Q: How does a small binder fill an aromatic pocket while satisfying the charged side chains and exposed backbone around it? That is the problem posed by this peptidyl-prolyl cis-trans isomerase from Actinomycetota.

The target is: MEAVSATSGQKPEIEFPDGPPPADLVITDLVVGDGAEAVPGGTVEVHYVGVEFDTGDEFDSSWGRGESIEFPLRGLIQGWQDGIPGMRVGGRRQLVIPPEQAYGPAGGGHRLSGKTLIFVIDLLATR

The starting 64-residue minibinder is: QMSYYEQFKRIMKELEEMFGDDPEMQELIEYLKKQFNEGGLEEQFKMVQKLMKFLEEAKKEKSQ

Here is the predicted structure of the unmutated complex.
Amino acid sequence: MEAVSATSGQKPEIEFPDGPPPADLVITDLVVGDGAEAVPGGTVEVHYVGVEFDTGDEFDSSWGRGESIEFPLRGLIQGWQDGIPGMRVGGRRQLVIPPEQAYGPAGGGHRLSGKTLIFVIDLLATR
Amino acid sequence: QMSYYEQFKRIMKELEEMFGDDPEMQELIEYLKKQFNEGGLEEQFKMVQKLMKFLEEAKKEKSQ
């Protein structure tokens, strides 16, 4: 009846906020998980999708490949390193990440330099 | 700690310094830059891991 798992195995549809991109990282729990808590510098197994704030264009997703991915938070873009700790397994979290915590200012040599990014992340496991 | 983006840029600079006059290596470097730019978090992670191993082995050969 109720209490469907926070991560039902379905790729989220991302709702875009009106207005200008936020100046700072915005963390929103769409579903709060009951499991293990991700800690700073830990390893996480996720499904995720990333879109550009301004256009809504998807630039990255684990869902299209059909497999979750496990990687250490160290080394990921700063918005993930700052925004994932405290998330619990079974949860779904949205991050709105300013360029300073992503791929840097415009002109920086990456296709996403200068862009504010929205990620929605399902935490499947952490250690 | 440096992000994989910063690490990738550092590795590319090191490869250019080690092999900068090799046309095949320059083509590889440009290919890698393109792949990193087009890839997502998973590709960035995997590329940096492989490139760090490659760079480590290349440094051993140079020091011999």

A: It starts with Leu41, on its third helix, against the target's Tyr48, Phe71, Trp80 and Phe119, while its other helices meet the surrounding surface. All structures and binding outcomes here are computed predictions, not measurements.

Q: What does Tyr5→Lys/Glu38→Asp/Leu41→Phe do to the binder?

A: Computed binding goes down sharply, so the start remains the parent. There, Tyr5 lies against target Tyr103 and His110, Glu38's backbone hydrogen-bonds to target Arg111, and Leu41 fills the pocket. The new design cannot be placed reliably, so a crowded pocket or lost ring packing is only a guess.

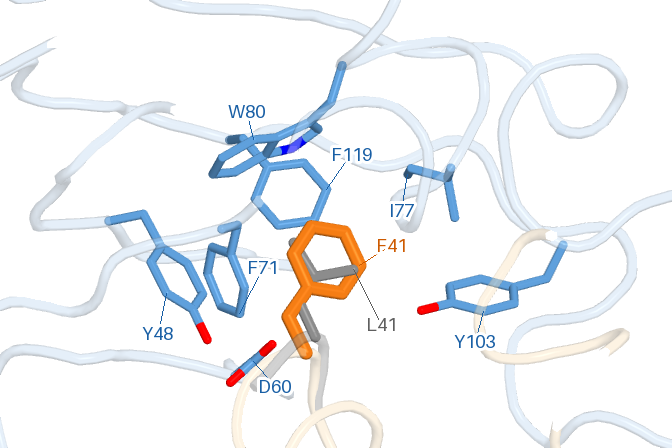
Leu41→Phe among target Tyr48, Phe71, Trp80 and Phe119, with the old side chain gray, the new one orange and the target blue. Here and below, any dashes link polar atoms that lie close in one sampled model; only those that persist from model to model count as bonds in the text.

Q: And Gln1→Ser/Tyr4→Trp/Gly40→Asn?

A: This design is far more likely to bind, by the model, and becomes the parent. On the first helix, Trp4 gives up tyrosine's hydrogen bond to the target's Arg74 backbone, keeps its hold on Gly75 and Leu76, and reaches Phe71 and Pro72. The larger ring plausibly covers that nonpolar patch better. Ser1 also trades packing against target Arg74 for hydrogen bonding to Gln81, and loop residue Asn40 grazes target Asp60 and Arg65, so no swap earns sole credit.

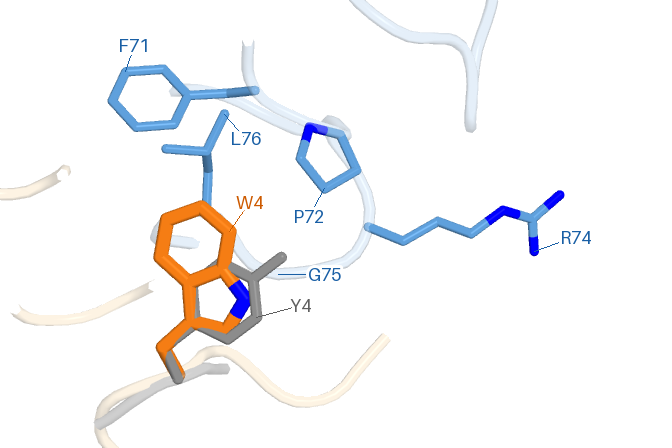
Tyr4→Trp beside target Phe71, Pro72, Gly75 and Leu76.

Q: What about Ser1→Gln/Tyr5→Leu?

A: The pair is expected to hurt badly. Gln1 loses serine's hydrogen bonds to target Gln81. Leu5 still touches target Tyr103 and His110, though it may match their flat rings less well than tyrosine does.

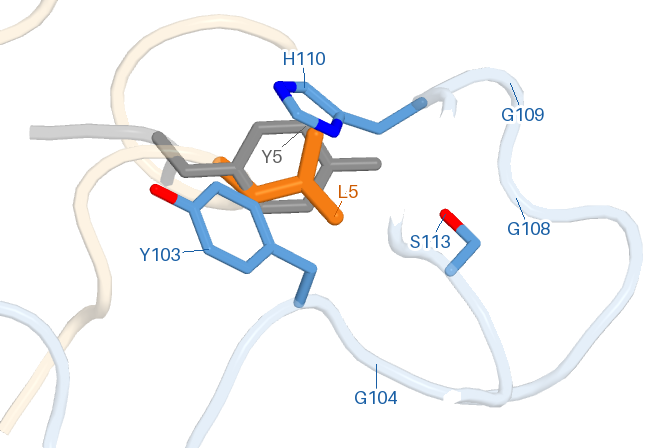
Tyr5→Leu beside target Tyr103 and His110.

Q: How does Tyr5→Phe/Gln44→Asn fare?

A: It is predicted to diminish binding greatly. Phe5 keeps target Tyr103 but loses His110. On the third helix, the shorter Asn44 hydrogen-bonds to target His110 and gives up glutamine's bond and packing with Tyr103. Binder Ser1 also lets go of target Gln81, so the cost may be spread out.

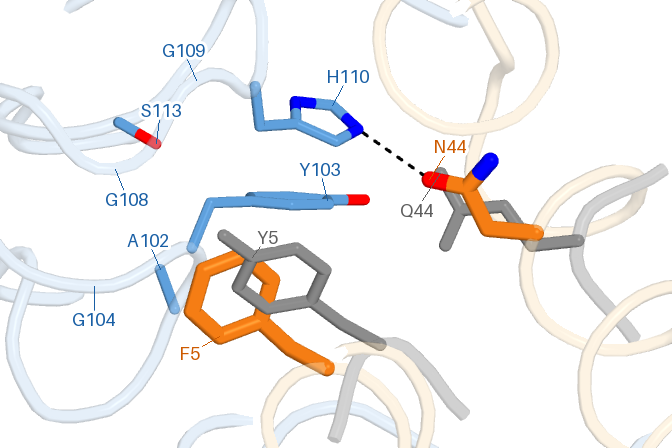
Tyr5→Phe/Gln44→Asn near target Tyr103 and His110.

Q: What happens with Asn37→Leu/Glu38→Gln?

A: Computed binding falls steeply, and the model settles on no dependable arrangement. In the parent's second helix, Asn37 rests against target His110 and Arg111 and hydrogen-bonds with the latter, which Glu38 only brushes. Leucine's bulky, nonpolar side chain may fit poorly against this polar loop.

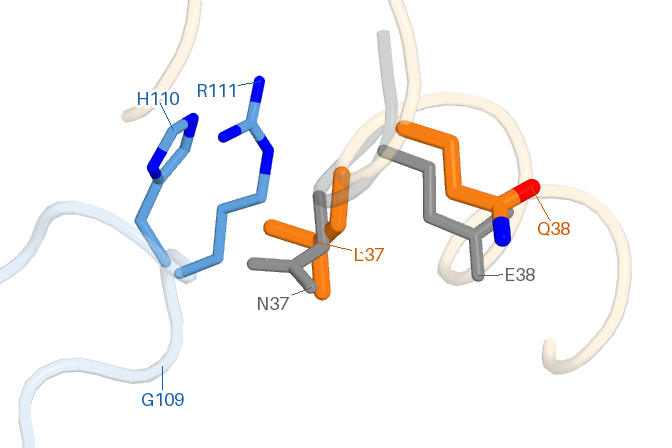
Asn37→Leu/Glu38→Gln by target Gly109, His110 and Arg111.

Q: And Asn37→Leu/Phe45→Trp?

A: By the model, this design is much less likely to bind. It removes Asn37's amide from beside target Arg111 and enlarges Phe45, a third-helix residue lying on target Pro72. The new contacts are too uncertain to assign blame.

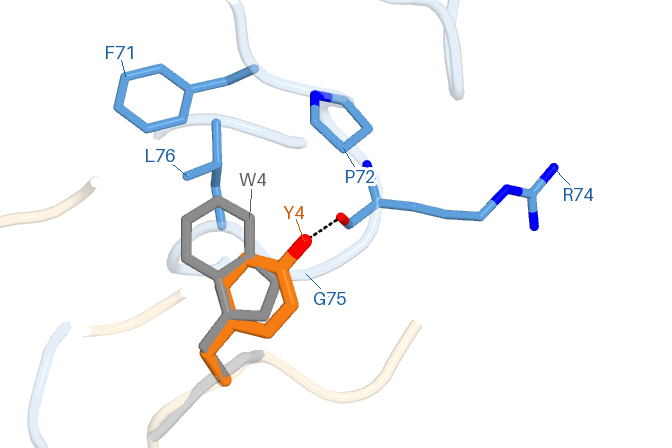
Trp4→Tyr beside target Phe71, Pro72, Arg74 and Gly75.

Q: What about Trp4→Tyr/Gly20→Pro/Asn37→Ser, which comes just before that pair in the series and shares its parent?

A: These swaps are expected to hurt. Tyr4 regains the hydrogen bond to the target's Arg74 backbone but loses Phe71 and Pro72, again suggesting that broad ring coverage matters. Ser37 keeps the hydrogen bonds with target Arg111 but no longer packs against it. Loop position 20 has no lasting target contact either way.

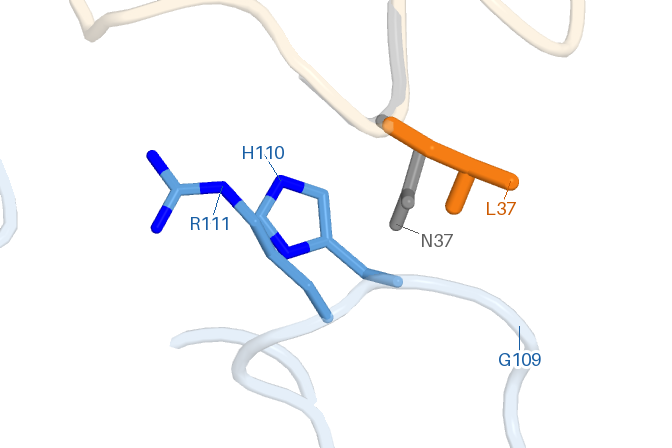
Asn37→Leu by target Gly109, His110 and Arg111.

Q: What comes of Tyr5→Val/Glu38→Arg?

A: Computed binding drops a long way, with no trustworthy picture of the complex. Valine is probably too short to replace tyrosine against target Tyr103 and His110, and Arg38 may be repelled by target Arg111.

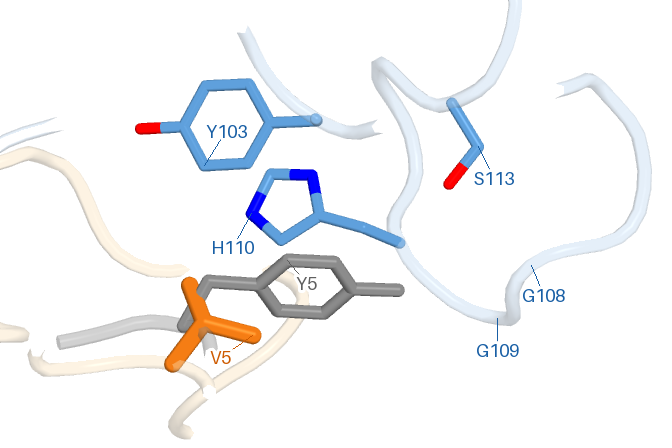
Tyr5→Val near target Tyr103 and His110.

Q: How about Tyr5→Trp/Glu38→Pro/Phe45→Tyr?

A: The combination is predicted to diminish binding. Trp5 keeps tyrosine's partners and adds target Gly109, Tyr45 adds target Phe71, and Pro38 skims target His110 instead of Arg111. These contacts do not explain the loss, although proline may strain the second helix.

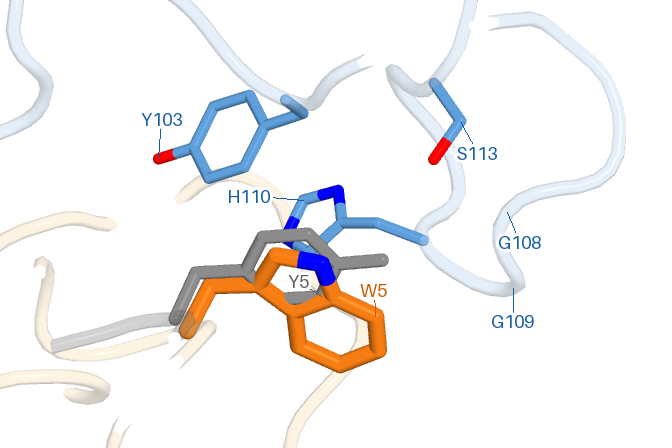
Tyr5→Trp beside target Tyr103, Gly109 and His110.

Q: And Ser1→Ile/Asn37→Ile/Leu41→Phe?

A: Binding becomes far less likely, by the model, which cannot position this design with confidence. Isoleucine lacks the polar groups that Ser1 offers target Gln81 and Asn37 offers target Arg111. Phenylalanine may also be the wrong shape for leucine's pocket.

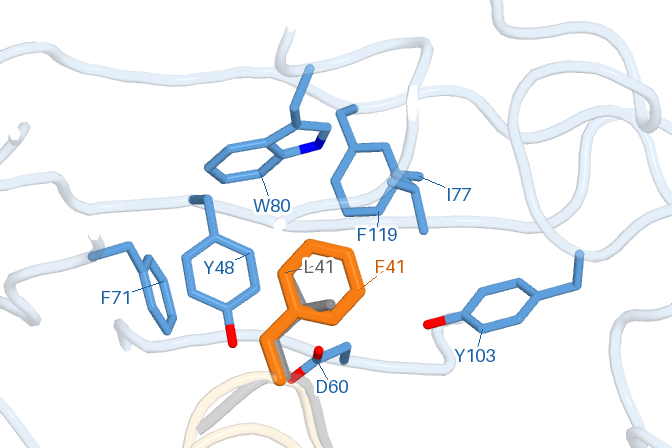
Leu41→Phe among target Tyr48, Phe71, Trp80 and Phe119.

Q: What does Ser1→Arg/Leu41→Glu do?

A: It is expected to hurt severely, and the resulting contacts are uncertain. Glu41 would bury a charge among the target's aromatic rings, near its acidic Asp60, which is probably costly. Arg1 also replaces the serine that bonds to target Gln81.

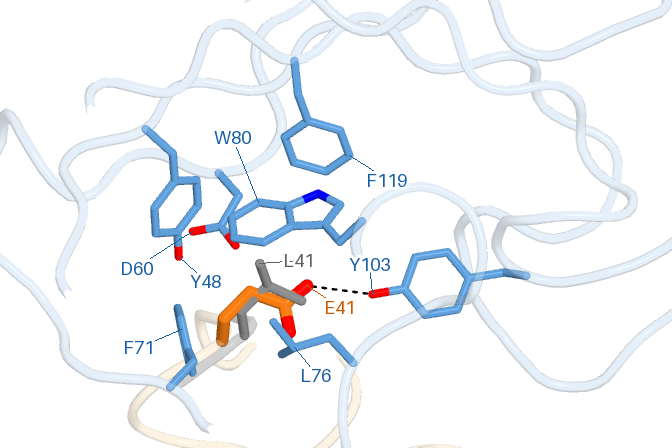
Leu41→Glu among target Tyr48, Asp60, Trp80 and Phe119.

Q: What about Ser3→Leu/Asn40→Glu?

A: Computed binding goes down heavily, leaving no reliable structure. In the parent, Ser3 only grazes target Gly75, Leu76 and Ile77, and Asn40 is similarly peripheral, so their contacts explain little. Repulsion between Glu40 and target Asp60 is one possibility.

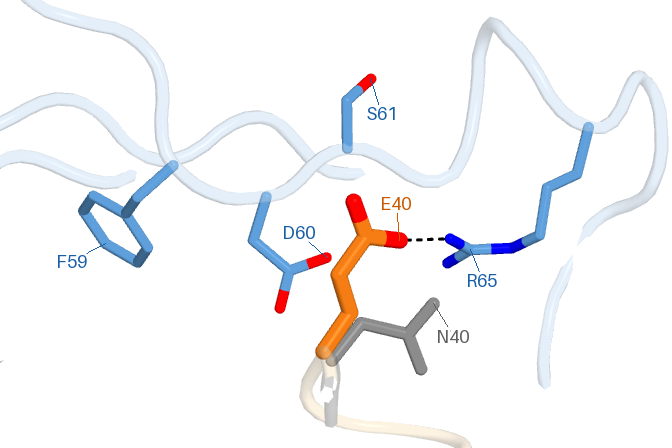
Asn40→Glu near target Asp60 and Arg65.

Q: How does Asn37→Gln/Glu42→Asp compare?

A: It is predicted to diminish binding strongly. Gln37 keeps the hydrogen bonds with target Arg111 but loses the packing there. On the third helix, Asp42 still touches target Ile69 but loses the salt bridge to Arg65, presumably because its shorter side chain cannot reach.

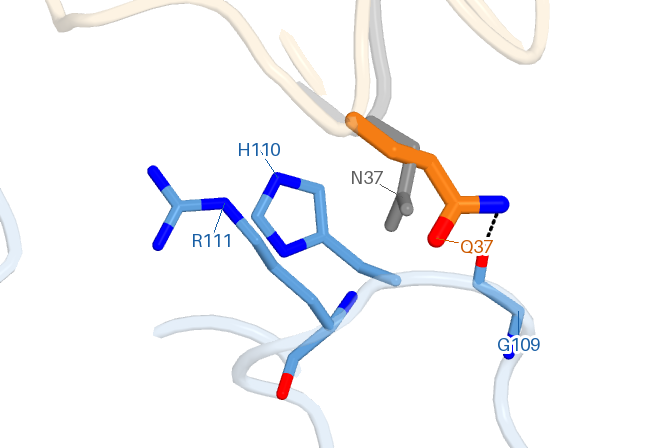
Asn37→Gln by target His110 and Arg111.

Q: And Asn37→Ala/Gln44→Glu?

A: Computed binding goes up, making this the parent. Ala37 sheds asparagine's packing but holds target Arg111 backbone to backbone, so the amide appears dispensable. Glu44 keeps the bond and packing with target Tyr103 and adds a hydrogen bond to His110. A carboxylate can accept bonds from both, which may explain the gain, though neither swap appears alone.

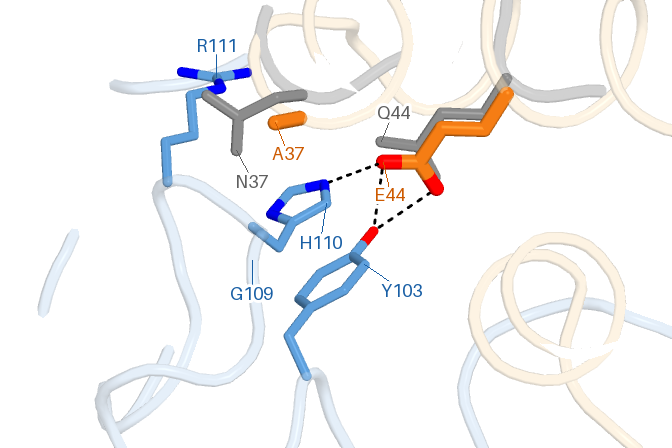
Asn37→Ala/Gln44→Glu near target Tyr103, His110 and Arg111.

Q: What follows from Gly39→Ala/Phe45→Met?

A: The pair is predicted to boost binding and is carried forward. Ala39 preserves glycine's backbone hydrogen bond to target Arg111, while Met45 stays on target Phe71 and leaves Pro72. The contacts offer no clear reason. Alanine may stiffen the binder's loop, or flexible methionine may settle more easily.

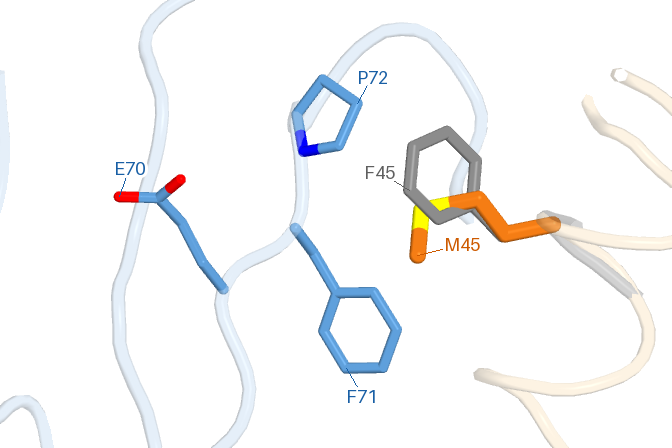
Phe45→Met beside target Glu70, Phe71 and Pro72.

Q: What about Met2→Leu/Ala39→Leu?

A: Computed binding is about the same, so the parent stays. Leu2, like methionine, only brushes the target around Arg74 and Gly75. Leu39 still bonds to target Arg111 through its backbone, which may be why the larger side chain matters little.

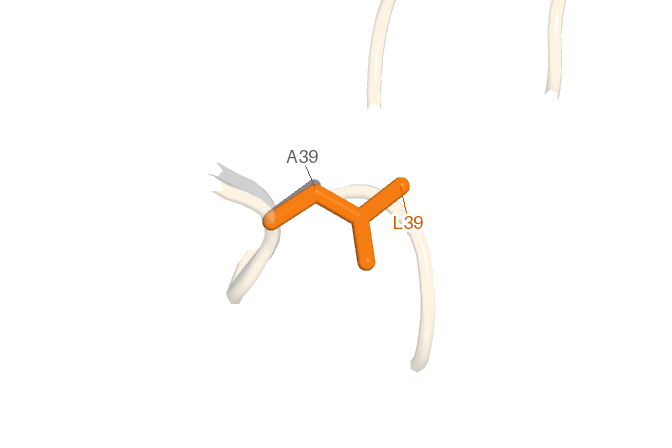
Ala39→Leu, with no target residue close enough to be drawn.

Q: And Gln35→Lys/Glu38→Gln?

A: By the model, this design is about as likely to bind, and the parent is kept. Position 35, on the second helix, makes no persistent target contact. Gln38 retains the backbone bond and packing with target Arg111, suggesting that a negative charge is unnecessary here.

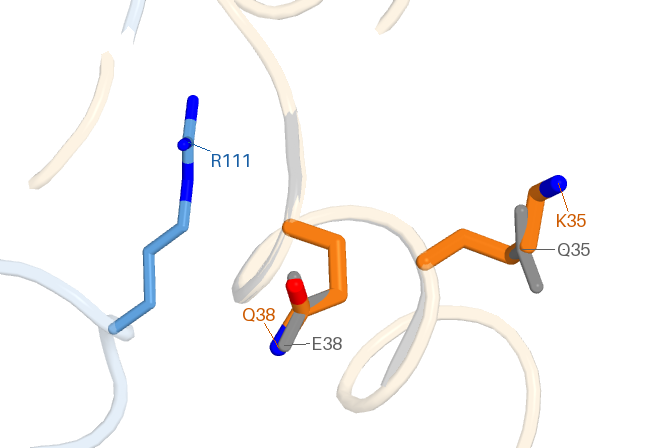
Gln35→Lys/Glu38→Gln with target Arg111.

Q: Which design is best overall?

A: It is the one carrying Gln1→Ser/Tyr4→Trp/Asn37→Ala/Gly39→Ala/Gly40→Asn/Gln44→Glu/Phe45→Met. By the model, it is far more likely to bind than the start, and its interface is predicted with confidence.

Its sequence is: SMSWYEQFKRIMKELEEMFGDDPEMQELIEYLKKQFAEANLEEEMKMVQKLMKFLEEAKKEKSQ

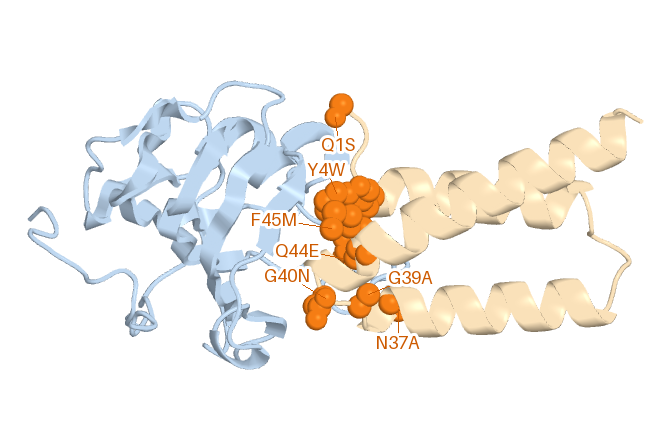
The whole final complex, with the target pale blue, the binder pale orange and side chains that differ from the start as orange spheres.

Q: What does this target want from a binder?

A: The predictions favor leucine at binder position 41 in the aromatic pocket, tryptophan at 4 across target Phe71 and Pro72, and tyrosine at 5 against target Tyr103 and His110. Around these, they favor Ser1 bonding to target Gln81, Glu42 reaching target Arg65, and Glu44 bridging target Tyr103 and His110. Binder residues 37 to 39 hold target Arg111 mainly through backbone, with small alanine suiting 37, and Met45 supplies nonpolar contact with target Phe71.

They disfavor a charge or ring at 41, bulky residues at 37, replacing Tyr5, shortening 42 or 44, and an acid at 40. Because the swaps always come in groups, each preference remains an inference.